User: What surface does this nanobody cover on TusC, a sulfurtransferase complex subunit from Hahellaceae?

Target: MQHSRHLAFVFLKPPYGRSLAADGLDMLLATAAFDQKITAIFLGSGLFNLLPGQSHDINMKNQTKAFASLPLFDVANVLVDEREIQRYGLNIEQFLLPVTAVSLASVREHLHAADHVHSF

Starting nanobody: QVQLQESGGGLVQPGGSLRLSCAASGRIFSWDLMSWFRQAPGKEREFVAVARGRNDLTFYADSVQGRFTVSRDDAKNTVYLQMNSLKPEDTAVYYCAIVRYISPSIYEKYWGQGTQVTVSA

Predicted structure:
């Protein structure tokens, strides 16, 4: 019996400017082709990757659409820091896909359970 | 449970066009990801395009951006793929798929049977 590797991708940076989030997204999508359990976690300003942008930058708009399409790539969990939702006065329905609002303790549990963690 | 039936495949010359259709056996919801994938012989199945009714989201693989257009007609429970400027590397079996939200972390996938597209001089 073979079990899948569990990968956690943590997005800390917004889609603006230098885009470590774009690199993280590319890596996530490349690994999604290989029967692996993927959890995507959005902390701090990382949550802006999952919100409608105000920018006319086509690359940023495509990046946001790609994040919104994560279920196509078998991403099992899309987690957002509940404190940042409150801090920015957001409501869960504003996100471009269904997400799970989680505590930092829950994030630590997911990271502990993962075989590999990548941050961006 | 949803059944999917693709149609519109065939043989076409490079530079030509085809329009694929995919009929769903049941209601299509606004959050459903109505998508197209393709698989060439000896290769892994790859993503092509997706349309979601919620927020009118469309997203394309880089290899087809600007040449293919995905659309949906929810009243007819149908998704379309308009393929223009076709190239030999577009030759594949094209599959329709629905990815349906069940809960924040759980999605169900439904696949069609596929339709062959061959682009050959």
């Amino acid at each position: 019996m073979q079990h899948s590797r569990h990968l956690a991708f943590v997005f800390l940076k917004p889609p603006y400017g230098r885009s470590l989030a774009a690199d993280g997204l590319d890596m996530l999508l490349a690994t999604a082709a290989f029967d692996q359990k993927i959890t995507a976690i959005f902390l701090g300003s990382g949550l802006f990757n999952l919100l409608p942008g105000q920018s006319h930058d086509i690359n940023m708009k495509n990046q946001t659409k790609a994040f919104a399409s994560l279920p196509l790539f078998d991403v099992a969990n899309v987690l957002v820091d509940e404190r940042e939702i409150q801090r920015y006065g957001l409501n869960i329905e504003q996100f471009l896909l269904p997400v799970t609002a989680v505590s930092l303790a829950s994030v630590r549990e997911h990271l502990h359970a993962a075989d590999h963690v990548h941050s961006f | 449970q949803v059944q999917l039936q693709e149609s519109g495949g065939g043989l076409v010359q490079p530079g030509g066009s085809l329009r694929l259709s995919c009929a769903a056996s049941g209601r299509i919801f606004s959050w459903d990801l109505m998508s197209w994938f393709r698989q060439a012989p000896g290769k892994e199945r790859e993503f092509v395009a997706v349309a979601r009714g919620r927020n009118d989201l469309t997203f394309y693989a880089d290899s087809v951006q600007g040449r293919f257009t995905v659309s949906r007609d929810d009243a007819k429970n149908t998704v379309y793929l308009q393929m223009n400027s076709l190239k030999p590397e577009d030759t594949a079996v094209y599959y329709c798929a629905i990815v349906r939200y069940i809960s924040p972390s759980i999605y169900e996938k439904y696949w069609g049977q596929g339709t062959q597209v061959t682009v050959s001089a």

Advisor: It covers a helical stretch carrying Lys65, Pro71, Leu72 and Phe73, and loops around Asp74 and from Leu96 to Pro98. The structures and binding effects here are model predictions, so experiments might show otherwise. Numbering runs sequentially along each chain, without an antibody scheme.

User: Each round builds on the best design so far, the reference. What does mutating the binder's tryptophan 31 to tyrosine do?

Advisor: Predicted affinity decreases sharply. Trp31, in CDR1, lies against target Leu96, Leu97 and Pro98. A smaller ring may cover this nonpolar patch less well, but the variant cannot be placed reliably, so its contacts are unknown.

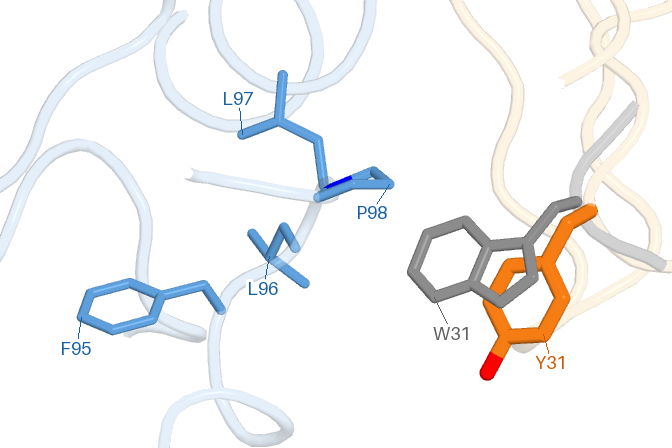
Tryptophan 31 to tyrosine, overlaid on the reference pose, with the old side chain gray, the new one orange and target Phe95 to Pro98 blue. In every panel, a dashed line is a polar contact in that particular model; the text goes by what most predictions agree on, which may be fewer bonds.

User: What about arginine 54 to lysine with phenylalanine 59 to isoleucine?

Advisor: The pair is predicted to diminish binding. In CDR2, Arg54 only grazes target Glu93, while Phe59 rests on target Lys65 and Ala66. Losing the ring could cost packing, but the new pose is uncertain and neither mutation is isolated.

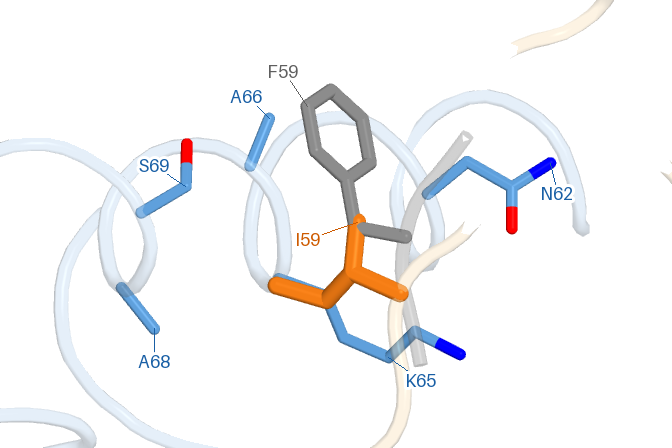
Phenylalanine 59 to isoleucine, near target Lys65, Ala66 and Ser69.

User: And valine 50 to glycine with tyrosine 107 to phenylalanine?

Advisor: This variant is far less likely to bind, by the model. Val50 in CDR2 meets target Leu72, and Tyr107 in CDR3 meets target Pro71. One mutation removes a side chain and the other a hydroxyl; either could matter, and no dependable structure emerges.

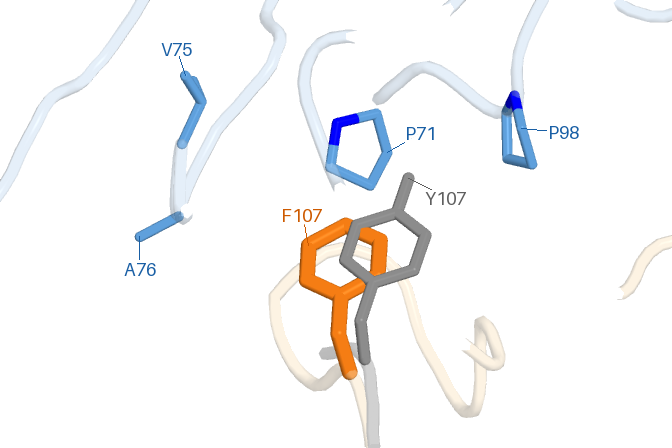
Tyrosine 107 to phenylalanine, overlaid near target Pro71, Val75 and Ala76.

User: Tyrosine 107 to valine, alone?

Advisor: It is predicted to destabilize the complex greatly. Short, branched valine probably cannot reach target Pro71 as the ring does, though its placement is unresolved.

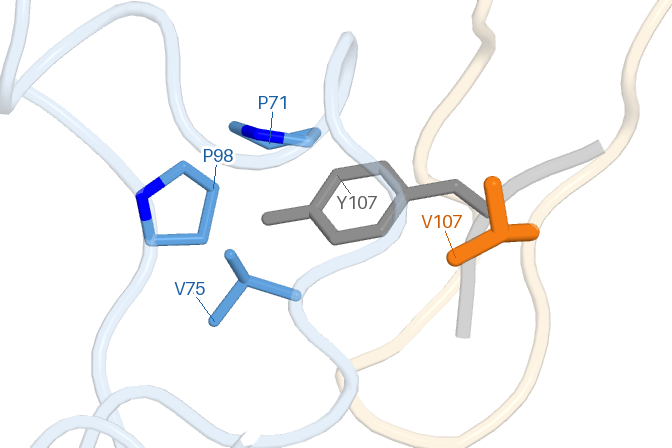
Tyrosine 107 to valine, overlaid near target Pro71, Val75 and Pro98.

User: How do asparagine 55 to tyrosine and tyrosine 101 to phenylalanine fare together?

Advisor: Predicted affinity decreases steeply. Asn55 in CDR2 brushes target Leu96, and Tyr101 in CDR3 leans on target Pro98. With two mutations and no trustworthy pose, added bulk and a lost hydroxyl both remain possible causes.

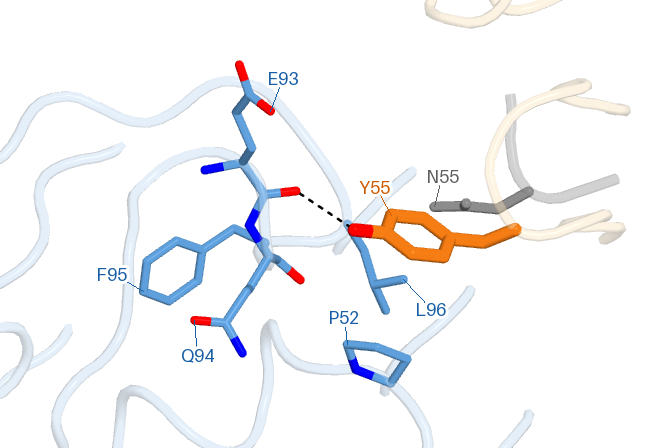
Asparagine 55 to tyrosine, near target Glu93 to Leu96.

User: What happens with serine 35 to tyrosine?

Advisor: By the model, binding becomes much less likely. Ser35 in CDR1 sits against target Leu72, as do several binder neighbours. A large ring plausibly crowds that space, although the model settles on no clear arrangement.

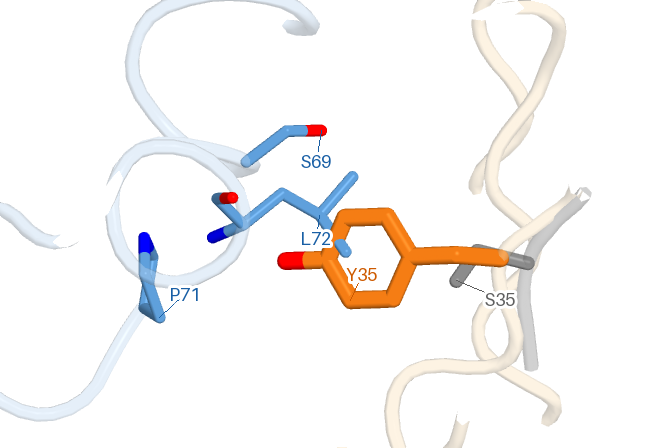
Serine 35 to tyrosine, overlaid near target Ser69, Pro71 and Leu72.

User: Tyrosine 101 to methionine?

Advisor: That is predicted to diminish binding severely. Aromatic faces stack well on proline, so flexible methionine may be a poor substitute against target Pro98. Its own contacts cannot be assigned.

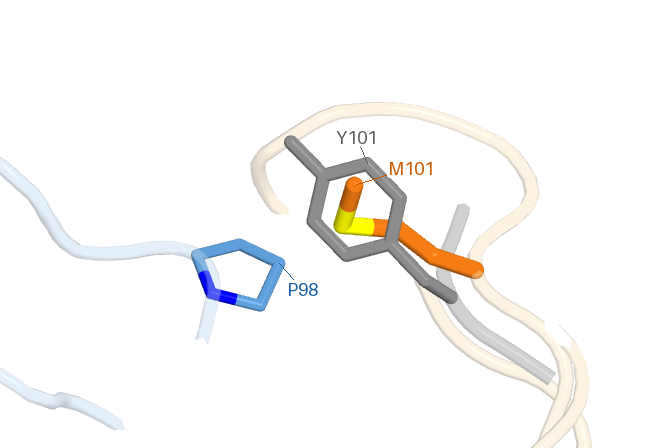
Tyrosine 101 to methionine, overlaid near target Pro98.

User: And arginine 52 to leucine?

Advisor: Predicted affinity decreases greatly, so the starting design remains the reference. Arg52 in CDR2 hydrogen-bonds to the backbone of target Leu96. A leucine side chain cannot, which may explain the loss, though the variant's pose is unreliable.

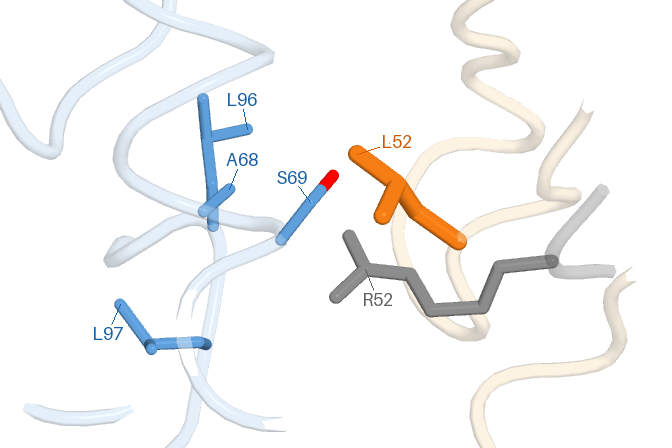
Arginine 52 to leucine, near target Ala68, Leu96 and Leu97.

User: What does phenylalanine 59 to tryptophan do?

Advisor: It is predicted to boost binding, and it enters the reference. Trp59 keeps the contacts with target Lys65 and Ala66 and adds Ser69 and Phe73, suggesting that the larger ring covers more of the helix. Elsewhere, binder Tyr107 gains packing on target Val75 and a hydrogen bond to its backbone.

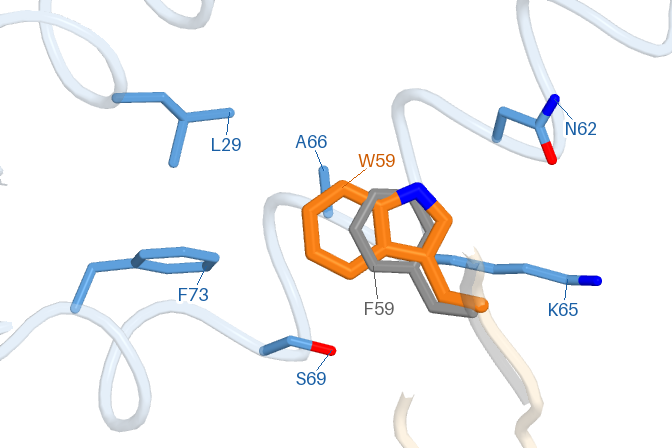
Phenylalanine 59 to tryptophan, near target Lys65, Ala66, Ser69 and Phe73.

User: Asparagine 55 to phenylalanine?

Advisor: Predicted affinity is essentially unchanged, and the mutation is not kept. Asn55 has no consistent partner in the reference, whereas Phe55 rests on target Leu96. That extra contact brings no evident benefit.

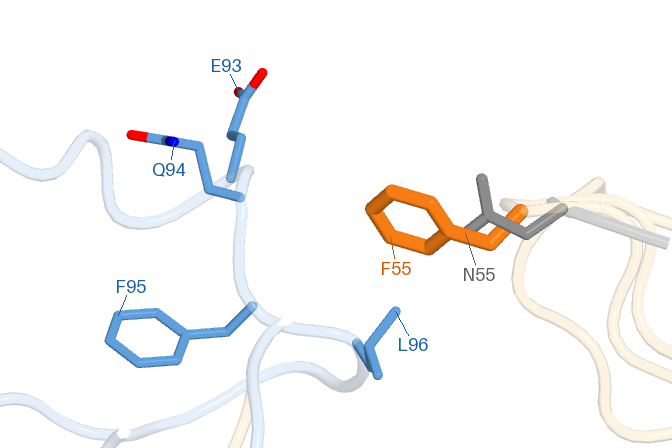
Asparagine 55 to phenylalanine, near target Glu93 to Leu96.

User: How about arginine 52 to glutamine?

Advisor: This is predicted to stabilize the complex and is carried forward. Gln52 retains the hydrogen bond to the backbone of target Leu96. Binder Asn55 now also bonds to that backbone and packs against Leu96, while Tyr107 loses its packing on target Val75. Together with the leucine round, this suggests that position 52 needs a hydrogen-bond donor but no charge.

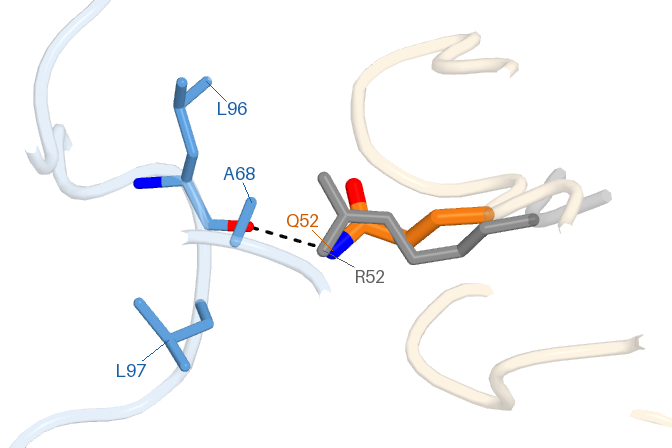
Arginine 52 to glutamine, near target Ala68, Leu96 and Leu97.

User: Tryptophan 31 to asparagine?

Advisor: The design is far less likely to bind, by the model. Small, polar Asn31 makes no lasting contact where tryptophan covers target Leu96 to Pro98. Binder Gln52 also loses its hydrogen bond, and Phe37 its contact with target Leu72. A new bond from binder Arg54 to the backbone of target Glu93 apparently cannot compensate.

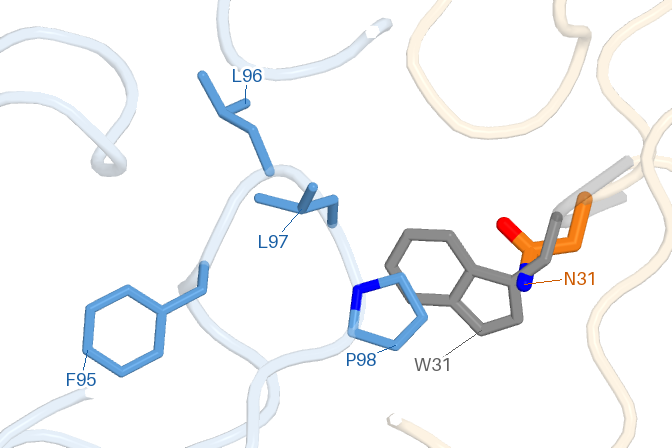
Tryptophan 31 to asparagine, near target Phe95 to Pro98.

User: What about arginine 54 to lysine with serine 105 to asparagine?

Advisor: Predicted affinity increases, and both join the reference. Lys54 gives up arginine's faint touch on target Glu93. In CDR3, Ser105 by now hydrogen-bonds to target Thr100, whereas Asn105 lies against target Asn77. Binder Tyr107 gains target Ala76, but Tyr101 loses target Pro71, and Pro104 loses target Pro98 and Val99. These mixed changes do not clearly explain the gain or credit either mutation.

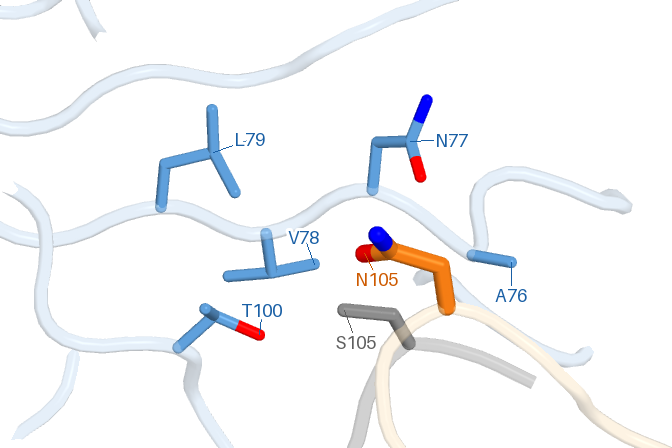
Serine 105 to asparagine, near target Asn77 and Thr100.

User: And threonine 58 to tryptophan with proline 104 to alanine?

Advisor: Together they are predicted to destabilize the complex strongly. Position 58 in CDR2 keeps its backbone hydrogen bond to target Lys65. Pro104 in CDR3 skims target Thr100, while Ala104 meets target Pro98 and Val99. Other contacts form too, although binder Tyr107 loses target Ala76, so contacts do not explain the drop. Lost proline rigidity or tryptophan's bulk might.

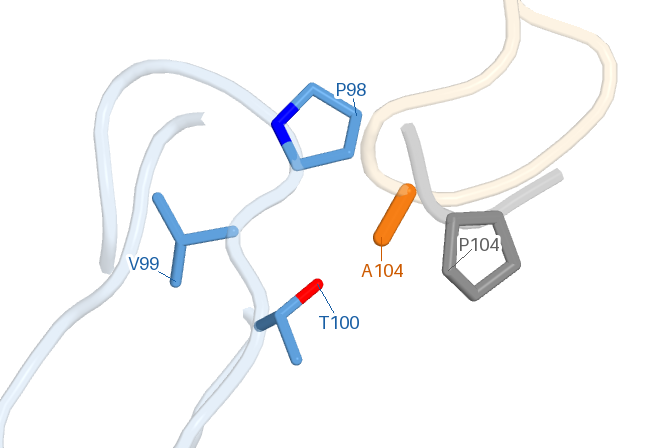
Proline 104 to alanine, near target Pro98, Val99 and Thr100.

User: What does tryptophan 31 to tyrosine do in the current reference?

Advisor: Predicted affinity decreases, so tryptophan stays. Tyr31 keeps target Leu97 and Pro98 and hydrogen-bonds to the backbone of Phe95, but loses Leu96. Broad nonpolar coverage seems worth more here than the added bond.

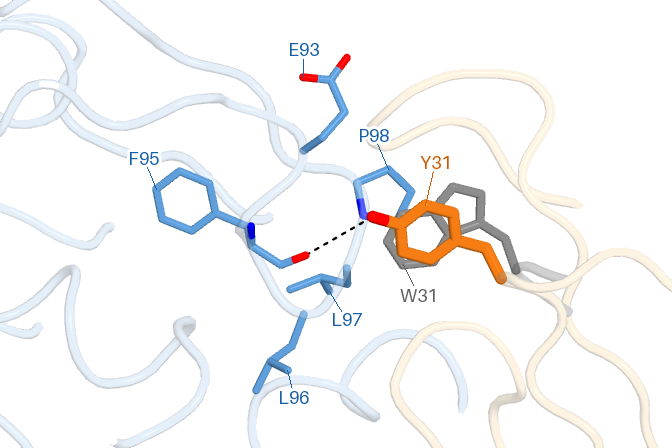
Tryptophan 31 to tyrosine, near target Phe95 to Pro98.

User: Which design is best overall?

Advisor: The best combines arginine 52 to glutamine, arginine 54 to lysine, phenylalanine 59 to tryptophan and serine 105 to asparagine. By the model, it is far more likely to bind than the start, and its interface is confidently predicted.

Final nanobody: QVQLQESGGGLVQPGGSLRLSCAASGRIFSWDLMSWFRQAPGKEREFVAVAQGKNDLTWYADSVQGRFTVSRDDAKNTVYLQMNSLKPEDTAVYYCAIVRYISPNIYEKYWGQGTQVTVSA

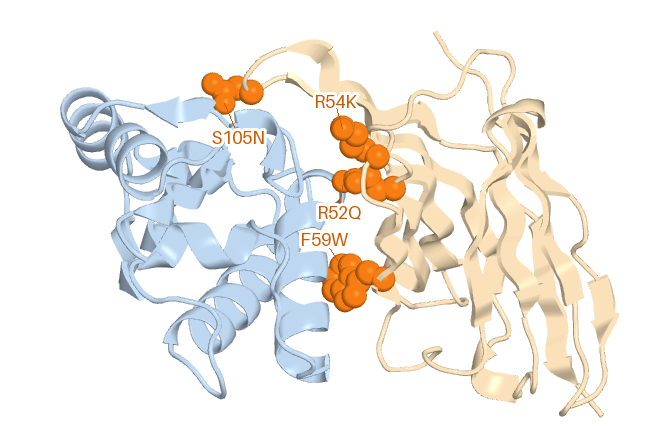
The final complex, with the target pale blue, the binder pale orange and side chains that differ from the start as orange spheres.

User: So what does this target want from a binder?

Advisor: Around target Pro71 and Leu72, the predictions favor a largely nonpolar cradle of binder Leu33, Phe37, Phe47, Val50 and Val99, with a small residue at 35. Aromatic rings flank it: Trp59 on the helix, Trp31 over target Leu96 to Pro98, and Tyr101 and Tyr107 on the target's prolines. Binder Gln52 and Asn55 supply hydrogen bonds to the backbone of target Leu96, and Lys109 forms a salt bridge with target Asp74.

The predictions disfavor smaller side chains at 31, removing the ring at 101 or 107, bulk at 35, a nonpolar residue at 52, and tryptophan at 58 combined with alanine at 104. Extra contacts alone do not ensure higher predicted affinity.